User: The target is a HigA family addiction module antitoxin from unclassified Caudoviricetes.

Target sequence: MEIKHAGQLLKEKCEELKISGYSLAKDIGVSNSTITRLFNLETKMTCELALKLESCQKLKLKANTWMKYQVNYDIYCLREVQVKNTNKNN

Starting nanobody: QVQLVETGGGLVQAGGSLRLSCATSGFINGNNLMGWYRQAPGKERELVASITYSGYSAYADSVKGRFTISRDNAKNTISLEMNSLKPDDTAVYYCNIRNVLNRGETNWGQGTQVTVSS

Modelled complex:
């Protein structure tokens, strides 16, 4: 599975399908800022939002898929934040 | 291209405190890993502290419990609060931002000198 923040995946899907963030927010019943922050990777995908996105017939992705991307990304970032004594400028 | 400017360095006596700040020209987001490095004369640059956009942080053993990294995503700033400073902390401190998915996308500040006198 490609390592990707779920907000980045959502942004790419919306661009591919020509769905604006405003339109998406109205469709699933969330504020515009909820979608904007997620597109900008300022917040994480949540189970609640993933379920709302699953209800969007245009996206055709299950809540578990959204969460799988987010969890894999979060774990990757946590591993990258670790301070290592063995690196050679990586 | 993101530009980074460090401030807050200076001369301080052992046991003292300093707060370093790093202003960025670009927005900090979830793809960014931020950090502070330091380099003492004749030594290699070493990672001091790292922080994710979501706020999870890690520290070098030599600074744990004394230093705190933080970020203010709204102001696009990264800070390093340094307490209980020791002469061994004397170094040039560099702010760093990189893409977590592409380590080649790494940006450095020009550095700020921290000098701890006994």
């Amino acid at each position: 599975m490609e390592i990707k923040h779920a907000g980045q995946l959502l942004k790419e899907k919306c661009e591919e399908l020509k769905i604006s963030g405003y339109s998406l927010a109205k469709d699933i019943g969330v504020s515009n800022s909820t979608i904007t922050r997620l597109f900008n990777l300022e917040t994480k995908m949540t189970c609640e939002l993933a379920l709302k996105l699953e209800s969007c017939q245009k996206l055709k992705l299950k809540a578990n898929t959204w969460m799988k991307y987010q969890v894999n990304y979060d774990i990757y970032c946590l591993r990258e934040v670790q301070v290592k004594n063995t690196n050679k400028n990586n | 291209q993101v530009q980074l400017v460090e401030t807050g360095g200076g001369l301080v006596q052992a046991g003292g405190s300093l707060r370093l700040s790093c202003a960025t020209s670009g927005f900090i987001n979830g793809n960014n890993l931020m950090g502070w490095y330091r380099q003492a004369p004749g030594k290699e640059r070493e990672l001091v502290a790292s922080i994710t956009y979501s706020g999870y942080s890690a520290y070098a053993d030599s600074v744990k419990g004394r230093f705190t990294i933080s970020r203010d995503n709204a102001k696009n700033t990264i800070s390093l609060e340094m307490n209980s400073l020791k002469p061994d902390d004397t170094a040039v401190y560099y702010c760093n931002i990189r893409n977590v998915l592409n380590r080649g996308e790494t940006n450095w500040g020009q550095g700020t000198q921290v000098t701890v006198s006994s």

All structures and effects on binding here are computed rather than measured.

The first mutant combines Tyr56→Phe and Arg103→Thr, numbering sequentially along each chain. The nanobody's Tyr56, in CDR2, rests on the target's Leu78 and Val81, and Arg103, in CDR3, forms a salt bridge with the target's Glu80. What happens?

Model: The pair is computed to be strongly unfavorable, with no reliable binding pose. Losing the salt bridge or the tyrosine hydroxyl could be responsible, but the two cannot be separated. The starting design remains the running best.

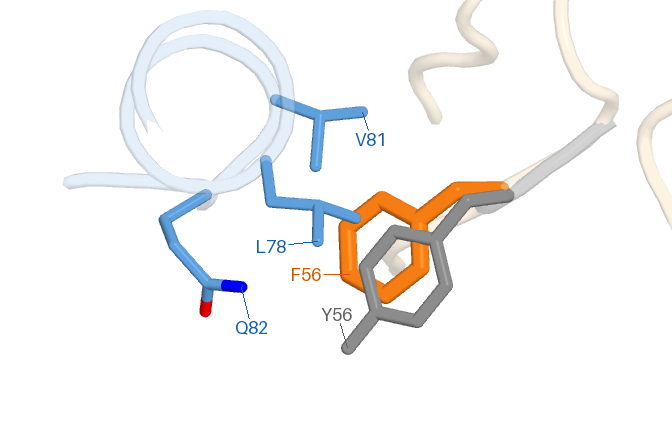
Tyr56→Phe overlaid on the earlier pose near the target's Leu78, Val81 and Gln82, with the old side chain gray, the new one orange and target residues blue. Here and below, any dashes link polar atoms that lie close in one sampled model; some don't hold up in repeat predictions, and the text doesn't count them.

User: What about Tyr56→Arg alone, replacing the ring that lies against Leu78 and Val81?

Model: That is a large predicted loss, and the nanobody cannot be placed with confidence. A long, positively charged side chain may be a poor partner for these hydrophobic helix residues.

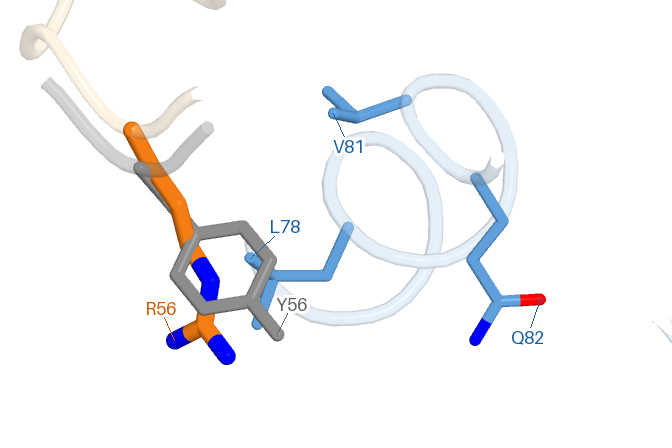
Tyr56→Arg beside the target's Leu78, Val81 and Gln82.

User: Arg98 in CDR3 also makes a salt bridge with the target's Glu80. How does Arg98→Gly fare?

Model: It is predicted to destabilize the complex, and the pose becomes uncertain. Glycine cannot replace the charge pairing and may also loosen the loop, so Arg98 stays.

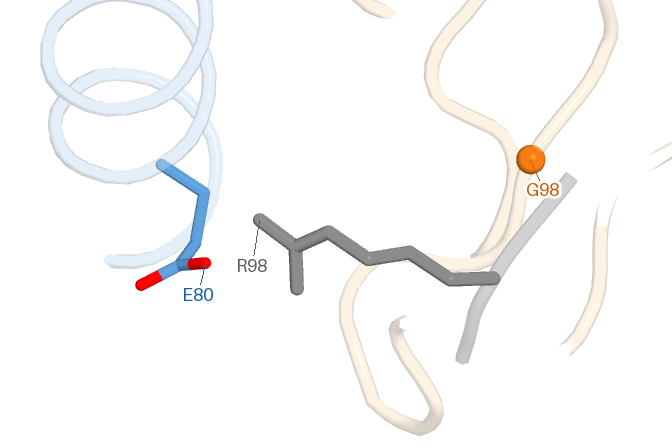
Arg98→Gly with the target's Glu80.

User: In CDR1, Asn31 hydrogen-bonds to the target's Tyr73 through both backbone and side chain. What does Asn31→Ser do?

Model: It brings a large predicted gain and becomes the running best. Ser31 only grazes the target's Leu41 and Tyr73, and the nanobody's Val100 loses its backbone hydrogen bond to Tyr76. However, the nanobody's Asn29 gains a hydrogen bond to the backbone of Asn40, and its Tyr56 gains one to Gln82. The smaller residue may let its neighbors settle more comfortably against the target.

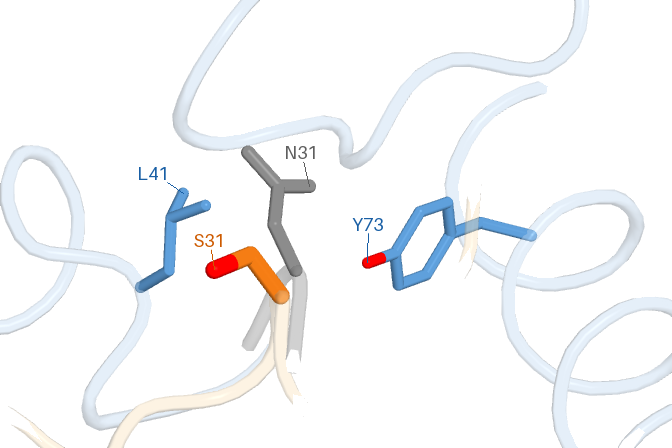
Asn31→Ser next to the target's Leu41 and Tyr73.

User: From there, what if Ser31→Ile replaces that light contact with Leu41 and Tyr73?

Model: The mutation is computed to be highly unfavorable, leaving no dependable pose. A branched, hydrophobic side chain probably crowds this part of CDR1. Ser31 is kept.

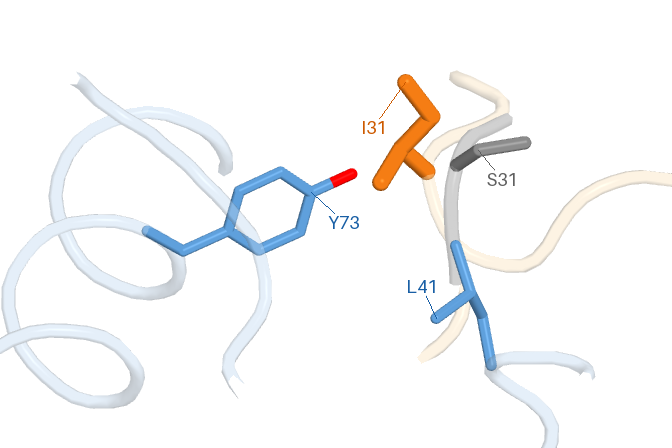
Ser31→Ile superimposed on the earlier pose, with the target's Leu41 and Tyr73.

User: Next come Ala58→Gly and Leu101→Phe together. Ala58 in CDR2 touches the target's Val81 and Gln82, while Leu101 in CDR3 nestles against Ile3, Tyr73 and Tyr76.

Model: Together they give a large predicted loss, so neither is kept. Phe101 meets the same three residues, and Gly58 just brushes Val81 and Val83. The nanobody's Val100 regains its bond to Tyr76, while Tyr56 loses its bond to Gln82. The larger ring might shift the fit, but neither mutation can be blamed individually.

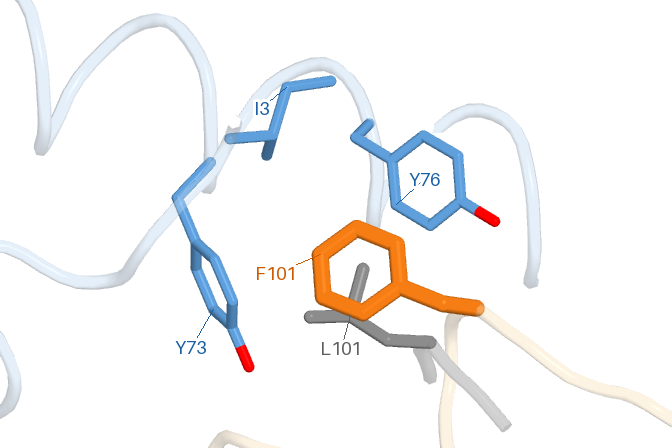
Leu101→Phe among the target's Ile3, Tyr73 and Tyr76.

User: And Gly30→Ala with Arg98→Lys? The backbone of Gly30 in CDR1 hydrogen-bonds to the target's Leu41 backbone and to Tyr73, and Arg98 pairs with Glu80.

Model: This mutant is predicted to destabilize the complex greatly, and no convincing pose emerges. A methyl group could disturb the close backbone approach, or lysine could hold Glu80 less well than arginine does. Both explanations remain open.

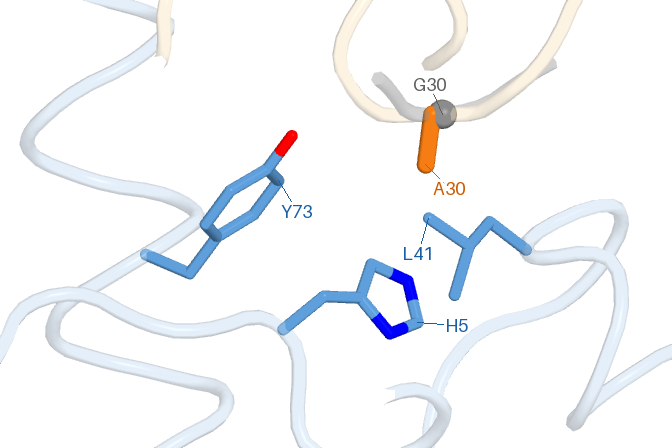
Gly30→Ala overlaid on the earlier pose, with the target's His5, Leu41 and Tyr73.

User: Val100 in CDR3 sits against the target's Tyr76 and Cys77. What is the effect of Val100→Tyr?

Model: The predicted loss is large, with no trustworthy pose. Valine lies directly against the helix, where there is probably too little room for an aromatic ring.

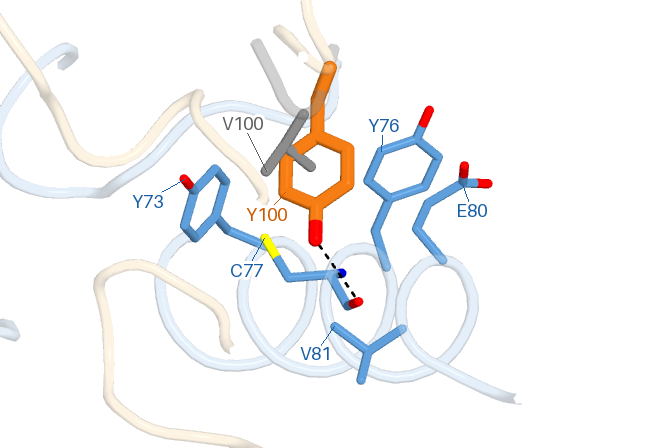
Val100→Tyr facing the target's Tyr73, Tyr76, Cys77, Glu80 and Val81.

User: Back at Ser31, which skims Leu41 and Tyr73, how does Ser31→Met compare?

Model: It is computed to be strongly unfavorable, and the binding mode is again unresolved. Methionine is flexible and unbranched, so the trouble it shares with isoleucine is more likely bulk or hydrophobicity than branching. The Ser31 design is still the running best.

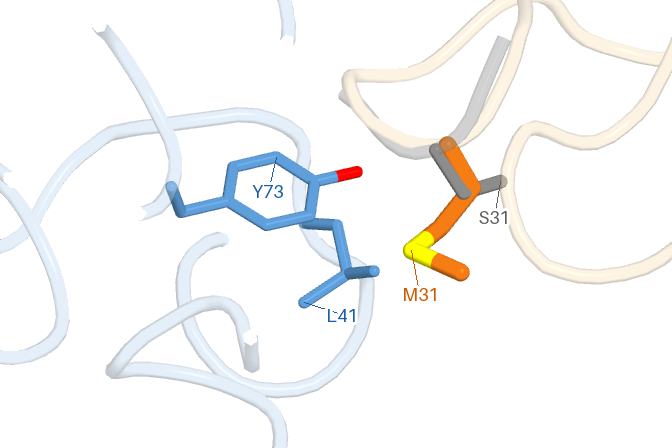
Ser31→Met laid over the earlier pose beside the target's Leu41 and Tyr73.

User: In the running best, Thr52 of CDR2 contacts the target's Val81. What about Thr52→Leu?

Model: This is predicted to stabilize the complex, and it becomes the running best. Leu52 reaches Cys77 and Leu78 as well as Val81. The nanobody's Tyr56 gives up its hydrogen bond to Gln82, and Ala58 its contact with Val81, but fuller coverage of the hydrophobic helix face appears to outweigh both.

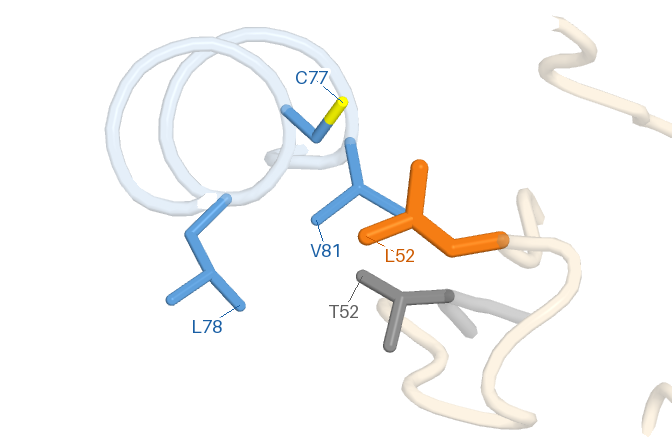
Thr52→Leu against the target's Cys77, Leu78 and Val81.

User: With Leu52 in place, suppose Ser31→Asn restores the original residue where serine lightly touches Leu41 and Tyr73.

Model: The reversal is a predicted loss, so serine stays. Asn31 recovers both hydrogen bonds to Tyr73 and leans on Leu41, but the nanobody's Asn29 loses its bond to the Asn40 backbone. This mirrors the earlier exchange, suggesting that a small residue at 31 helps by letting Asn29 engage.

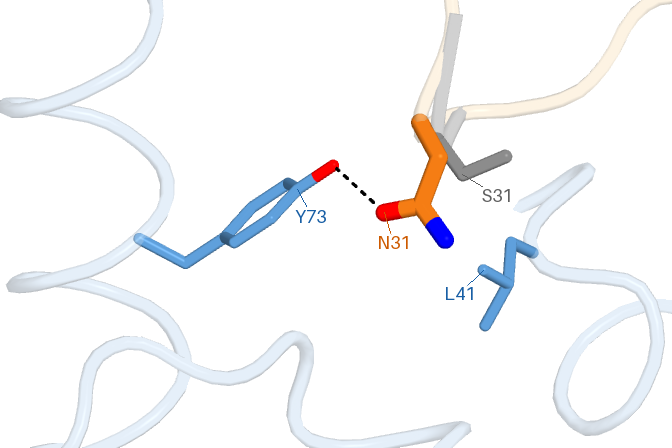
Ser31→Asn beside the target's Leu41 and Tyr73.

User: What does Arg98→Tyr do in place of the salt bridge to Glu80?

Model: It is computed to be unfavorable. Tyr98 hydrogen-bonds to Glu80 and touches the target's Lys84, but the pose moves. The nanobody's framework Leu47 trades Val83 for Lys84, Leu33 loses contact with Glu80, and Ser50 loses a hydrogen bond to the Val81 backbone. A neutral hydrogen bond seems an incomplete substitute for the charge pair, and Arg98 is retained.

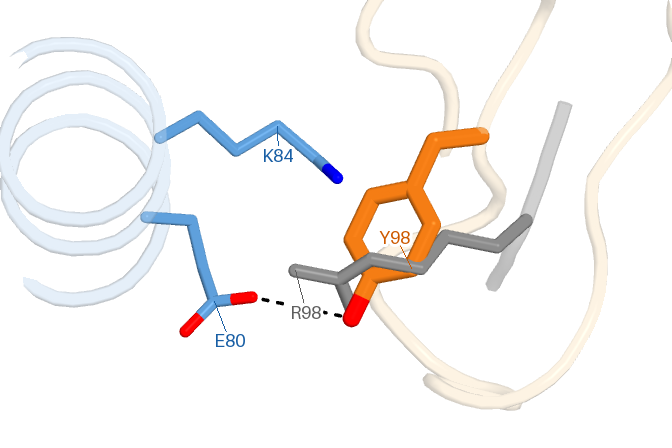
Arg98→Tyr with the target's Glu80 and Lys84.

User: Leu52 spans the target's Cys77, Leu78 and Val81. How does Leu52→Ile do?

Model: The swap is predicted to destabilize the complex. Ile52 keeps Cys77 and Val81 but misses Leu78. Isoleucine is the same size as leucine but branches nearer the backbone, so shape probably matters here.

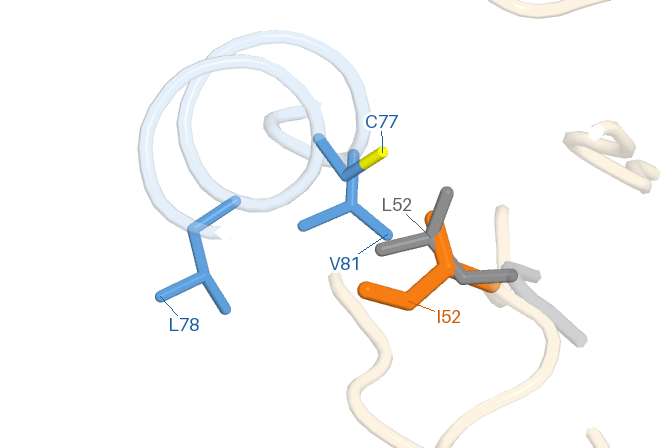
Leu52→Ile near the target's Cys77, Leu78 and Val81.

User: Ser50 in CDR2 hydrogen-bonds to the backbone of the target's Val81. What follows from Ser50→Asp?

Model: A large loss is predicted. Asp50 makes no lasting contact with the target, and the nanobody also loses the contacts of Leu33 with Glu80, Ala58 with Gln82 and Val100 with Cys77. Aspartate cannot donate a hydrogen bond to a backbone carbonyl as serine can, and burying its charge beside Val81 is probably costly.

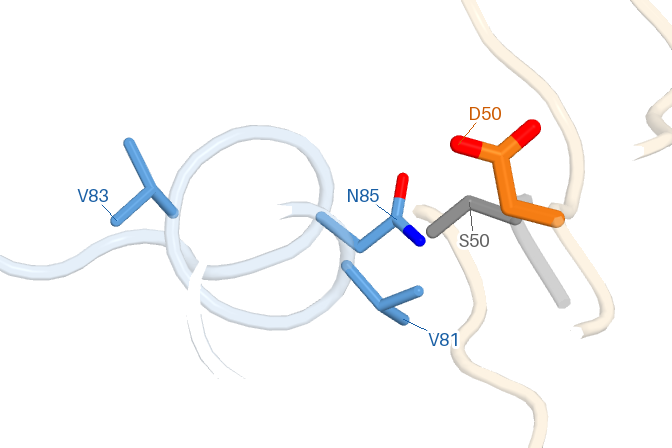
Ser50→Asp with the target's Val81, Val83 and Asn85.

User: And Asn29→Phe? This CDR1 asparagine bonds to the target's Asn40 backbone and rests against Leu41.

Model: That is computed to be very unfavorable. Phe29 finds no consistent partner, and neighboring Gly30 loses its backbone hydrogen bond with Leu41. The asparagine seems to hold this stretch of loop against the target in a way a nonpolar ring cannot.

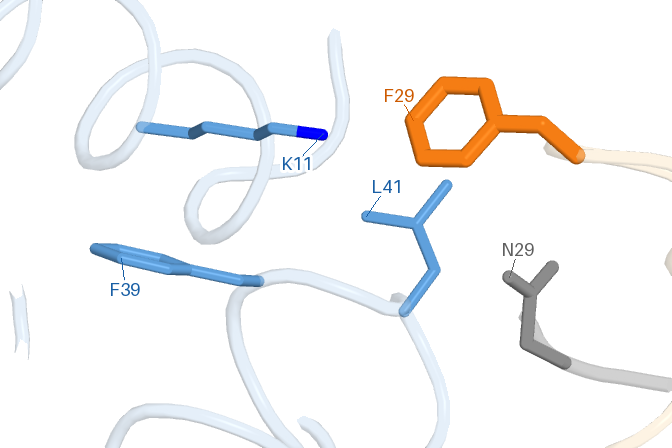
Asn29→Phe, with the earlier nanobody overlaid on the new pose, near the target's Lys11, Phe39 and Leu41.

User: The running best still has Leu52 across Cys77, Leu78 and Val81. What about Leu52→Val?

Model: Valine gives a predicted loss, so leucine stays. Val52 touches Cys77 and Val81 but not Leu78. Threonine, isoleucine and valine all miss that residue, which suggests that reaching it is leucine's advantage.

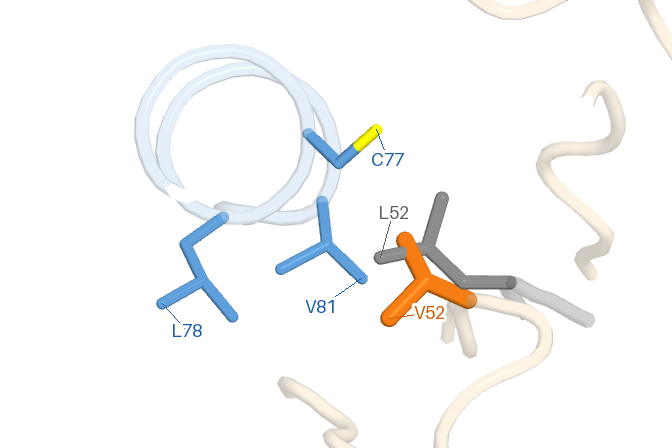
Leu52→Val beside the target's Cys77, Leu78 and Val81.

User: What happens with Tyr56→Glu and Ala58→Gly together? Tyr56 lies against the target's Leu78 and Val81, and Ala58 now touches Gln82.

Model: The combination is computed to be favorable, and both mutations enter the running best. Glu56 keeps only the Leu78 contact, and Gly58 grazes Val81 and Val83, so the contacts do not explain the gain. Given the earlier result with arginine, position 56 may prefer negative charge, although no salt bridge appears. Gly58 was also part of an unfavorable pair, and neither mutation was tested alone.

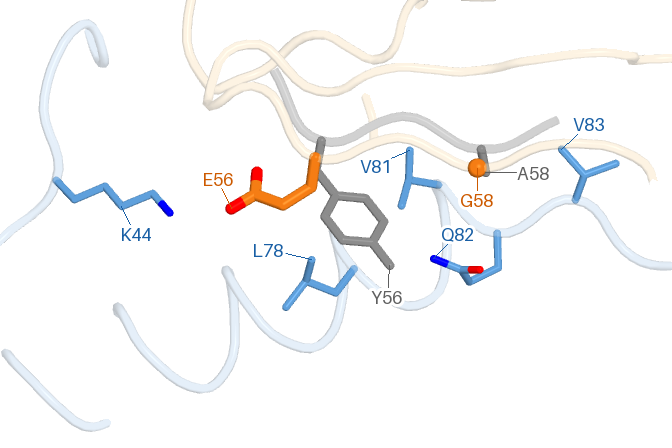
Tyr56→Glu and Ala58→Gly with the target's Lys44, Leu78, Val81, Gln82 and Val83.

User: Which design comes out best overall?

Model: The one carrying Asn31→Ser, Thr52→Leu, Tyr56→Glu and Ala58→Gly. It shows a large predicted gain over the start, with a confidently modelled interface.

Final nanobody: QVQLVETGGGLVQAGGSLRLSCATSGFINGSNLMGWYRQAPGKERELVASILYSGESGYADSVKGRFTISRDNAKNTISLEMNSLKPDDTAVYYCNIRNVLNRGETNWGQGTQVTVSS

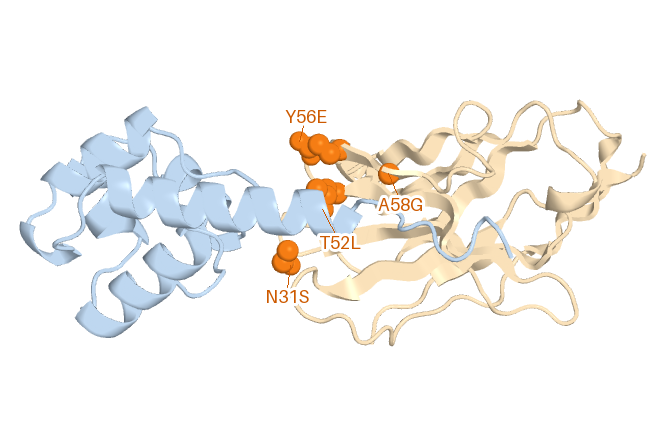
The final complex, with the target pale blue, the nanobody pale orange and the side chains that differ from the start as orange spheres.

User: What does this target want from a binder?

Model: The predictions favor well-fitted aliphatic side chains along the target's helix from Tyr73 to Val81. Leucine at nanobody position 52 covers Cys77, Leu78 and Val81, Val100 meets Tyr73 and Cys77, and Leu101 lies against Ile3, Tyr73 and Tyr76. The target's Glu80 pairs with Arg98 and Arg103, though only Arg98 was varied alone.

Around that core, they favor small residues and hydrogen bonds to the target's backbone: Asn29 to Asn40, Gly30 to Leu41 and Ser50 to Val81, with a compact serine at 31. Glu56 and Gly58 are supported only as a pair. The nanobody's Leu33, Leu47, Tyr53 and Asp61 add contacts whose importance is untested.

The predictions argue against bulk at 31, aromatic rings at 29 and 100, aspartate at 50, arginine at 56, side chains that branch near the backbone at 52, and giving up the positive charge at 98.